Designing a minibinder for a cupin domain-containing protein

The target is a cupin domain-containing protein from Bacteroidota.

Target sequence: MTSILTKEAPPTEANFTGEVWVNLVVAPEDDLNIVIAKVGFAPKARTHWHSHAYEQVLVVTDGIGYYQESGKSIHVIREGDVVKIPQHTLHWHGAAHNSSMTHMVIAPANEFGAVWMRPVTSTEYNATPGKGDN

Starting binder sequence: MDDDDSDDFIYLLAILAVELRRFLKRNDREVVREFFSFSDEELIEFARRLLKNNSEAKRAFDRIAGKSGDRIPRLVKVIRRLLFAFFARERRR

Structure prediction before any mutation:
Amino acid sequence: MTSILTKEAPPTEANFTGEVWVNLVVAPEDDLNIVIAKVGFAPKARTHWHSHAYEQVLVVTDGIGYYQESGKSIHVIREGDVVKIPQHTLHWHGAAHNSSMTHMVIAPANEFGAVWMRPVTSTEYNATPGKGDN
Amino acid sequence: MDDDDSDDFIYLLAILAVELRRFLKRNDREVVREFFSFSDEELIEFARRLLKNNSEAKRAFDRIAGKSGDRIPRLVKVIRRLLFAFFARERRR
């Protein structure tokens, strides 16, 4: 069995809405104690709601996207932004309505993974971003 | 202390990813291509220059460099992976 996250083909099902591509930049078998994945999102594409047992770091490298923690408003994230997602925090992220978005995920290798909950509905996705939005 | 070391390393990688991406977008493909031929020492010096204007990241780098072990060799391997990941994207665009 090959690495789950090294394939360029879109993983159009289980854990994502819309067109999403994942490429492993650093895999668990590379023995570097971290995992780095490059994740691309077509406009409106996004993860399901999920959480991690570790603090995950997202690094937006291209485009414009959204990030939302459960119980908080949507935040716009842009190229150059670093988002730290606390452990055990239910959240989602994806591309904005009119832009693709690419980010890196940086995570500890020994705890890499997610607890996936459910899709982000169109109503949730279309909610107004928070006031701190620039 | 291991938690602090992991936090430093991941934070450093996040900043390097940002700075490396910005550098690659601002430069010709031929300039970027030369980095694939760099020695480990040349890549470390390049990383140091990328961080010169980010004092927090530079402090993280210095803390990692001041410890014994394999942290710097791992950093070099990751930098090479980031270069490949970003360069392939540039070629298609």

All structures and binding outcomes described here are computed, not measured.

1. How does R22Q/R81F compare with the starting design, the first template? It underperforms by a wide margin in silico and is dropped. On binder helix 5, R81 forms a salt bridge with target D30 and a hydrogen bond to the backbone of target V25. Phenylalanine can make neither, and lies against target S3, V26, D30 and L32. On helix 1, R22Q removes a marginal contact with target G80. Either substitution could contribute to the decline.

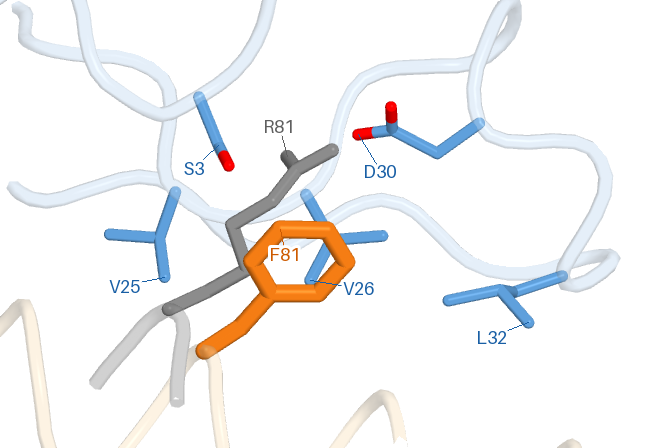
R81F beside target V25, V26, D30 and L32, with the old side chain gray, the new one orange and target residues blue. The close-ups each come from a single predicted structure, whose polar contacts are dashed; the description keeps to bonds found in a majority of the models.

2. What follows from R81E/F86L, both on helix 5? The variant is a far poorer predicted binder and has no reliable placement on the target. Glutamate would put a negative charge near target D30, while leucine offers less surface than the ring that covers target T61 and M104. Repulsion and lost packing are both plausible causes.

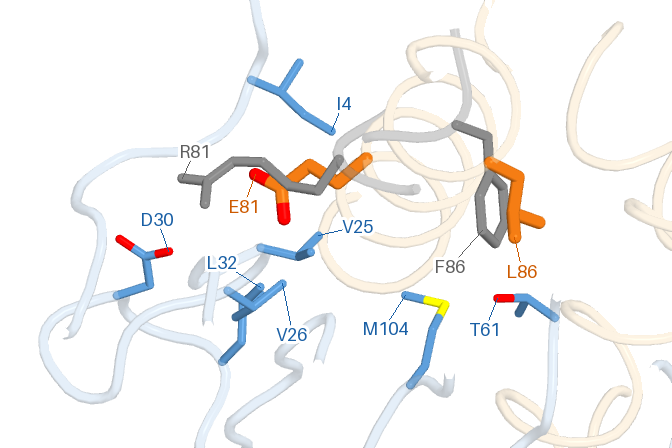
R81E/F86L with target V25, V26, D30, T61 and M104.

3. How do the charge reversals D7R/R89E fare? The design outperforms the template in silico and takes its place. On helix 5, R89 pairs with target D62 but sits near the positive target K38. E89 reverses the arrangement, pairing with K38 while lying near D62. On helix 1, R7 brushes target E55, where aspartate had no lasting contact. Better charge matching at either site may explain the gain.

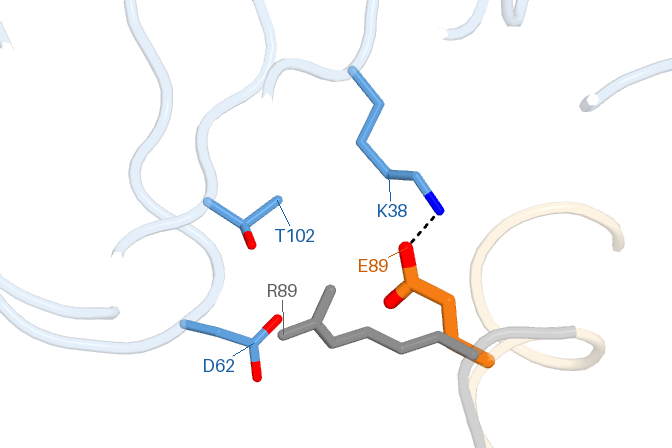
R89E with target K38, D62 and T102.

4. What is the effect of F9W/E56D? A weaker binder is expected, so the template stays. F9 on helix 1 rests against target I34, whereas tryptophan only grazes target L32 and I34. Binder A14 and V18 also lose their contacts, suggesting that the larger ring unsettles the helix. Position 56, on helix 4, has no stable target partner in either form.

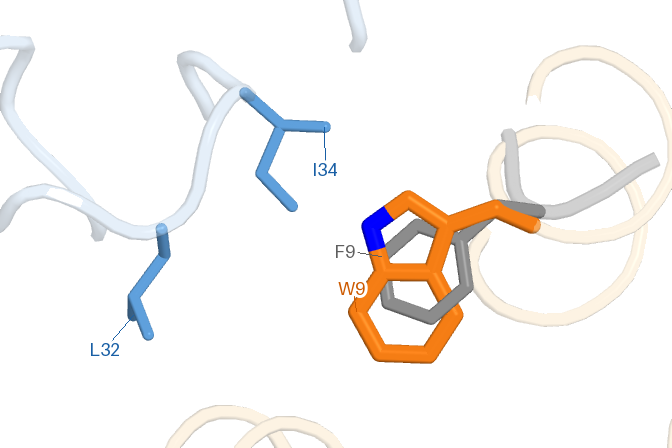
F9W next to target L32 and I34.

5. Where does A14T/K77S/R81L/L82M leave the design? It underperforms badly in silico, and no dependable complex emerges. In the template, these positions on helices 1 and 5 meet target V82, L32, the V25/V26/D30 patch and M104, respectively. Two positive charges disappear as several packing surfaces change shape, so this round cannot single out a cause.

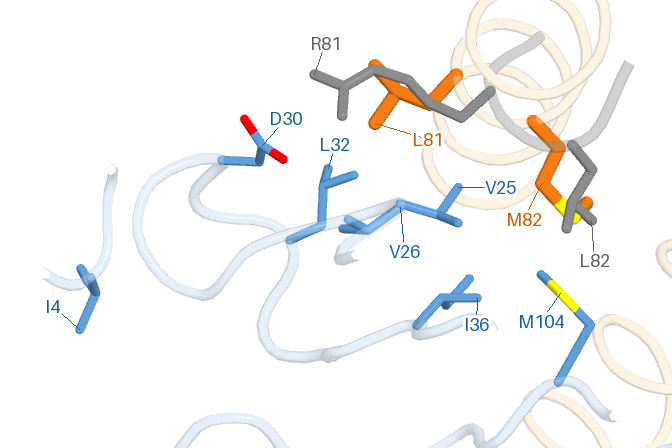
R81L/L82M with target V26, D30, L32, I36 and M104.

6. What happens with R21K/V78F? The result is a much poorer predicted binder. R21 on helix 1 lies against target T61 and pairs with target D62. Lysine keeps the charge but loses that salt bridge, only skimming target T61 and E79. On helix 5, F78 extends valine's contact with target I34 to V26, L32 and I36. Wider hydrophobic contact does not guarantee a better design.

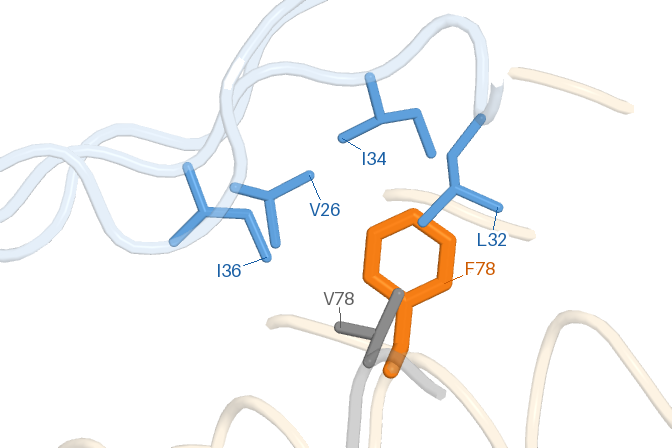
V78F among target V26, L32, I34 and I36.

7. How does I10A/A17L/V18E/E89Y perform? It is expected to be a far weaker binder, and its position on the target is uncertain. Alanine removes most of the helix 1 side chain that covers target V57, I106 and P108. V18E brings a charge to a packing site by target G80, and tyrosine cannot keep the salt bridge to target K38. Any of these, or the bulkier L17 near target V59, could be responsible.

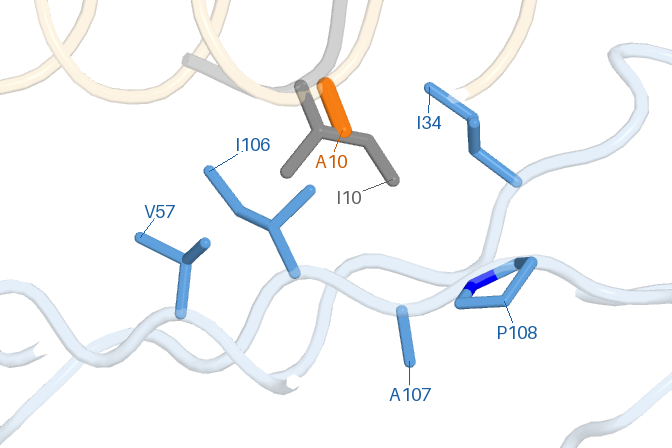
I10A with target I34, V57, I106 and P108.

8. What comes of Y11W/V78M? The pair underperforms in silico and is set aside. On helix 1, W11 keeps tyrosine's contact with target K84 and adds target V82, which binder A14 stops touching. M78 reaches target L32 as well as I34. The larger side chains may disturb neighboring packing, but the contacts give no clear explanation.

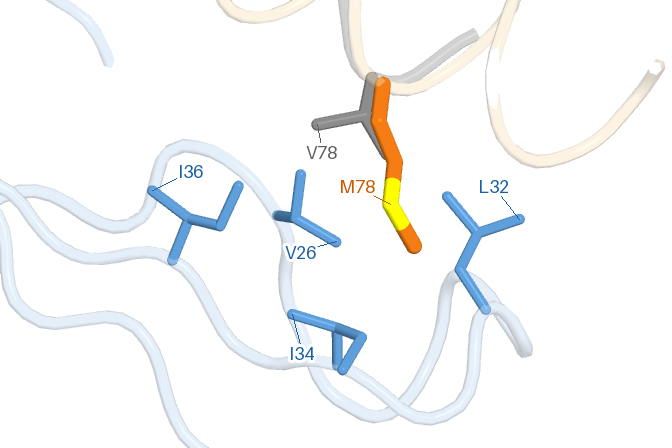
V78M with target V26, L32, I34 and I36.

9. How does the design respond to I10K/E56F? It becomes a poorer predicted binder. K10 still lies along target V57 and I106 and gains a salt bridge and a backbone hydrogen bond with target E55, but it leaves target P108. Binder F56 stays off the interface. The new polar bonds may not repay the cost of placing a charge on a hydrophobic patch.

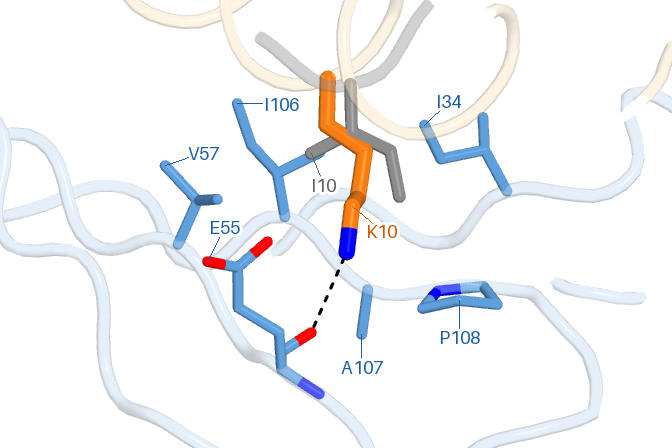
I10K with target E55, V57, I106 and P108.

10. What does I10Y/F84K do? This variant is expected to be a weaker binder than the template. Y10 keeps target I106 and P108 but exchanges V57 for I34, perhaps because a flat ring fits differently from a branched chain. On helix 5, F84K gives up a contact with target S3, so tyrosine cannot be blamed alone.

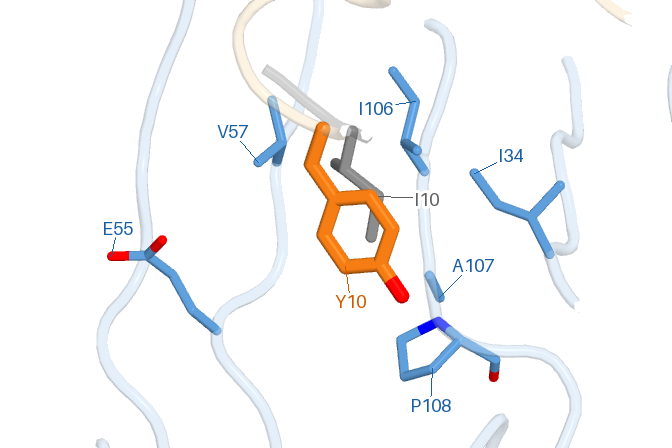
I10Y with target I34, V57, I106 and P108.

11. How does I10V/V18L, both on helix 1, compare? It performs about the same in silico, and the template is retained. V10 preserves isoleucine's contacts with target V57, I106 and P108. L18 reaches target V59 in addition to G80, while some packing elsewhere lapses. Modest size changes seem tolerable here when the side chains remain aliphatic.

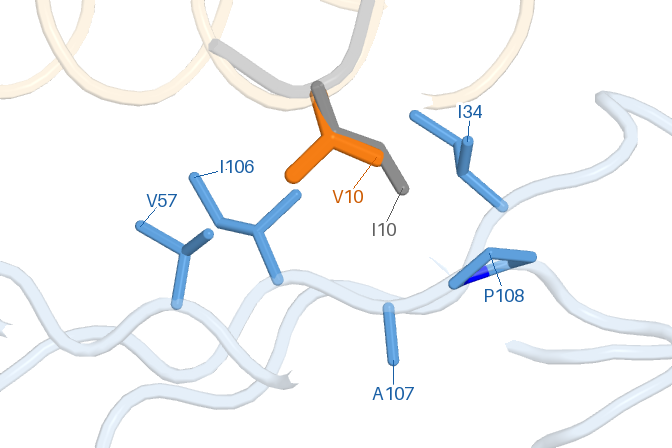
I10V against target V57, I106 and P108.

12. What results from I10M/R81M? Predicted binding is essentially unchanged, and neither substitution is kept. M10 leaves target V57 and lies over I106, A107 and P108. M81 loses arginine's hydrogen bond and salt bridge but touches target V25, V26 and D30. A positive charge at binder position 81 thus appears dispensable, although a new salt bridge from binder R7 to target E55 may compensate.

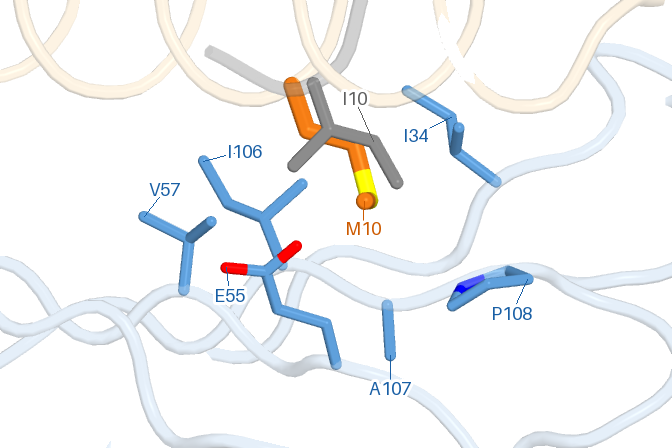
I10M with target V57, I106, A107 and P108.

13. How does R7S/L13M/R21G/V78P turn out? It underperforms heavily in silico. M13 on helix 1 adds target I36 to leucine's contact with I106, but S7 loses a light touch on target E55, and G21 abandons target T61 and D62. P78 meets target L32 in place of I34. Glycine and proline both tend to destabilize helices, so the binder's fold may suffer along with its contacts.

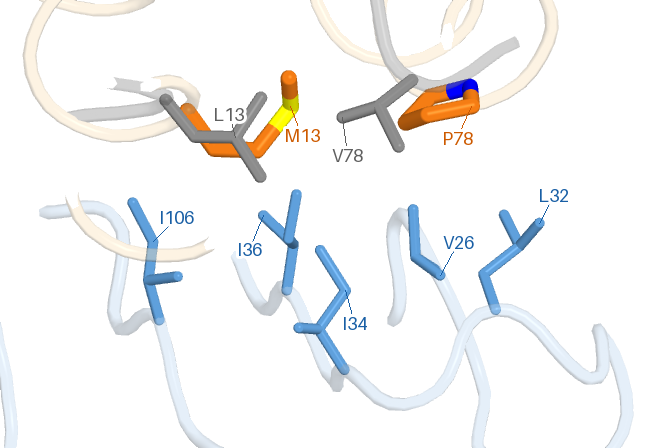
L13M/V78P with target L32, I34, I36 and I106.

14. What is the outcome of F9R/R74K? The variant is a poorer predicted binder. R9 trades aromatic packing against target I34 for a hydrogen bond to the backbone of target L32. On helix 5, K74 keeps arginine's contact with L32 and gains a salt bridge to target D31. As in round 4, looser contact between binder position 9 and target I34 is a plausible cause, though neither round isolates it.

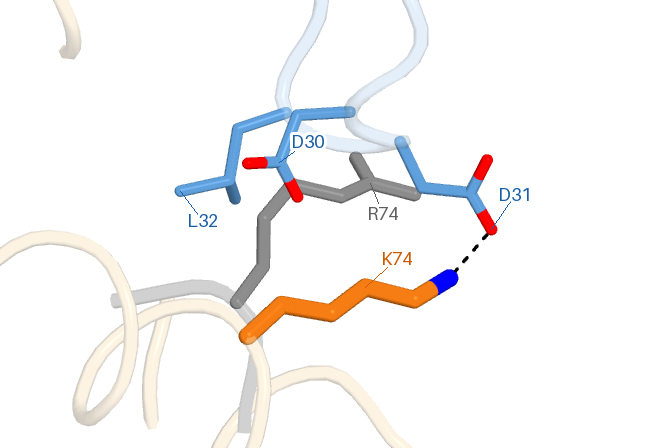
R74K near target D30, D31 and L32, with the old binder laid onto the new pose.

15. Where does A17V/R81K lead? The design is expected to be a stronger binder and becomes the template. A17 on helix 1 scarcely reaches target V59, whereas valine settles against both V59 and M104, probably filling spare hydrophobic space. K81 keeps target V26 and the D30 salt bridge, loses the hydrogen bond to V25 and adds contact with L32. The share of each substitution is unknown.

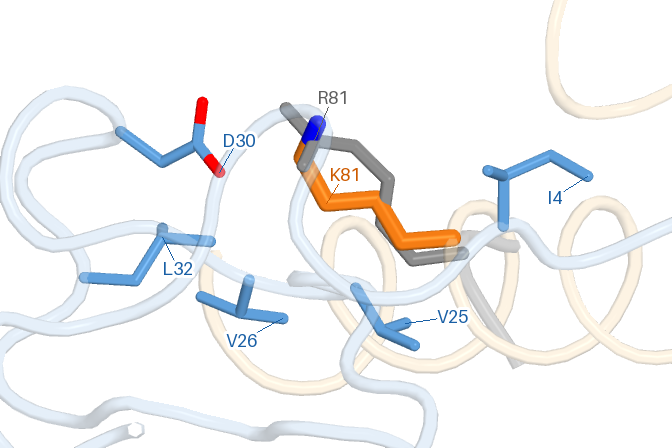
R81K with target V25, V26, D30 and L32.

16. How does A14T/E90R measure up? It underperforms the new template in silico. T14 adds target V57 to alanine's contact with V82, but nearby binder I10, Y11 and L13 lose contact with target A107, K84 and I106, respectively. Position 90 on helix 5 has no lasting partner before or after. A branched, polar threonine may sit awkwardly against the target's valines and shift helix 1.

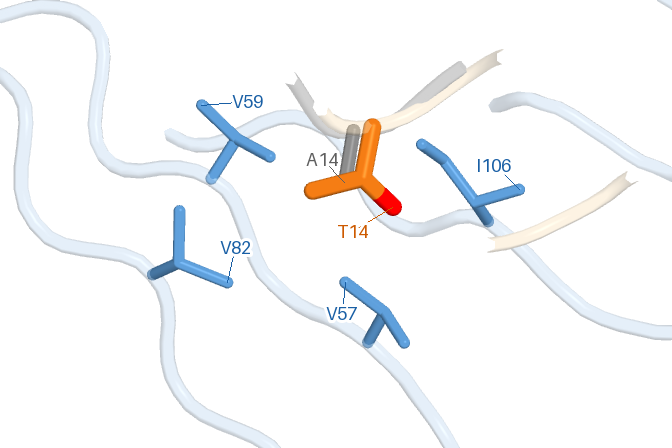
A14T with target V57, V59, V82 and I106.

17. What does S6L/L13I/R21N/K81L bring? It gives a better predicted binder, and all four substitutions enter the template. L6 on helix 1 reaches target P108, where serine had no stable contact. I13 keeps target I106 but releases I34. N21 replaces the salt bridge to target D62 with packing and a backbone hydrogen bond at target T61, and L81 retains only target V26. Added hydrophobic cover and hydrogen bonding may together outweigh the lost salt bridges. Leucine at 81, also present in round 5, is evidently acceptable in this setting.

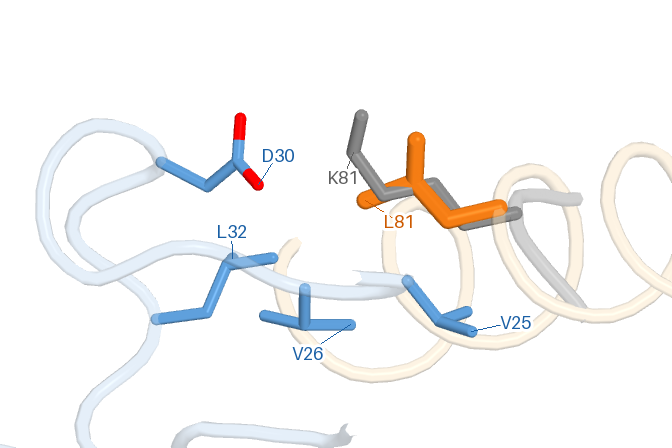
K81L with target V25, V26, D30 and L32.

18. What happens under V17P/R74Q? A much weaker binder is expected, with no trustworthy bound arrangement. Proline replaces the valine that contacts target V59 and M104, and it probably distorts helix 1. The template's R74 lies against target L32 and hydrogen-bonds to target N33 and the D31 backbone, a network that the shorter glutamine may be unable to span.

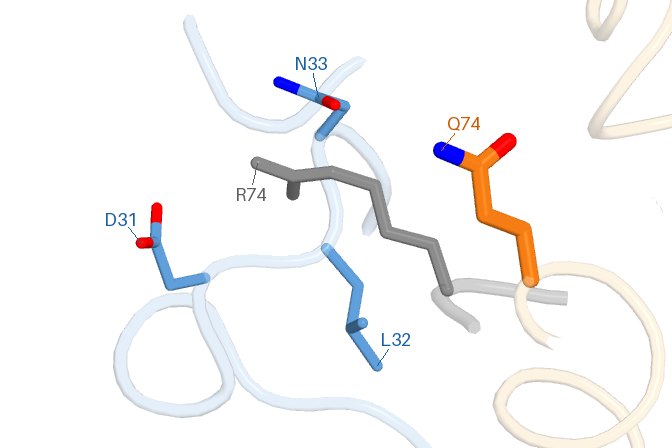
R74Q near target D31, L32 and N33, with the variant laid onto the earlier design's pose.

19. How does V17I/F86Y fare? It roughly matches the template in silico and is not adopted. I17 keeps target V59 and M104 and adds I106, while Y86 loses phenylalanine's contact with target M104. A gain and a loss may cancel, or both substitutions may matter little.

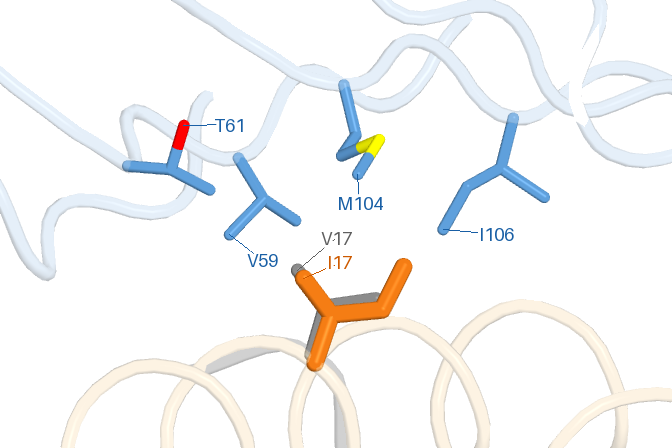
V17I with target V59, T61, M104 and I106.

The best design overall comes from round 17. It carries S6L/D7R/L13I/A17V/R21N/R81L/R89E and is a far better predicted binder than the starting design, with a confidently modelled interface.

Final binder sequence: MDDDDLRDFIYLIAILVVELNRFLKRNDREVVREFFSFSDEELIEFARRLLKNNSEAKRAFDRIAGKSGDRIPRLVKVIRLLLFAFFAEERRR

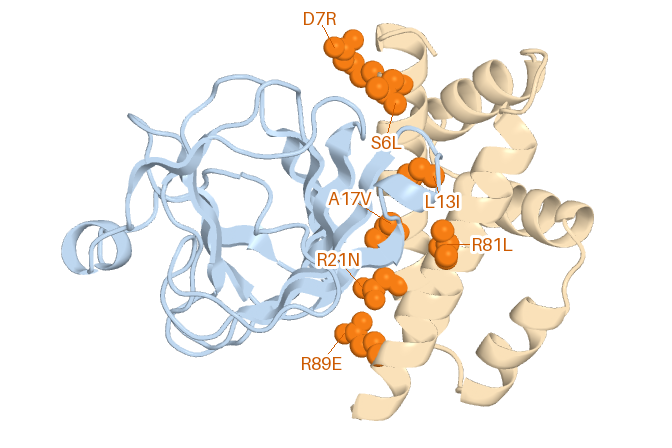
The final complex, with the target pale blue, the binder pale orange and side chains that differ from the start as orange spheres.

The predictions favor a binder that lays hydrophobic side chains from helices 1 and 5 across the target's strands. Since every round combines substitutions, preferences at single positions are inferences. On helix 1, they point to leucine at 6 against target P108, phenylalanine at 9 against target I34, and isoleucine, valine or methionine at 10 over target I106 and P108. Binder position 13 suits an aliphatic residue facing target I106, position 14 a small alanine, and position 17 valine or isoleucine against target V59 and M104. On helix 5, V78 and L81 cover target L32 and V26, while L82 and F86 meet target M104. Position 81 does not appear to need a charge.

Around this core, the favored design matches polar partners: binder R7 with target E55, binder N21 with the target T61 backbone, binder K25 with target D62 and E79, binder R74 with the target loop at D31 and N33, and binder E89 with target K38.

The predictions argue against proline or glycine within the contacting helices, tryptophan or arginine at binder position 9, and a tiny, charged or aromatic residue at 10. Larger side chains at 78 and glutamate or phenylalanine at 81 also appear only in poorer predicted binders. Overall, they favor moderately sized side chains that fit together without displacing their neighbors.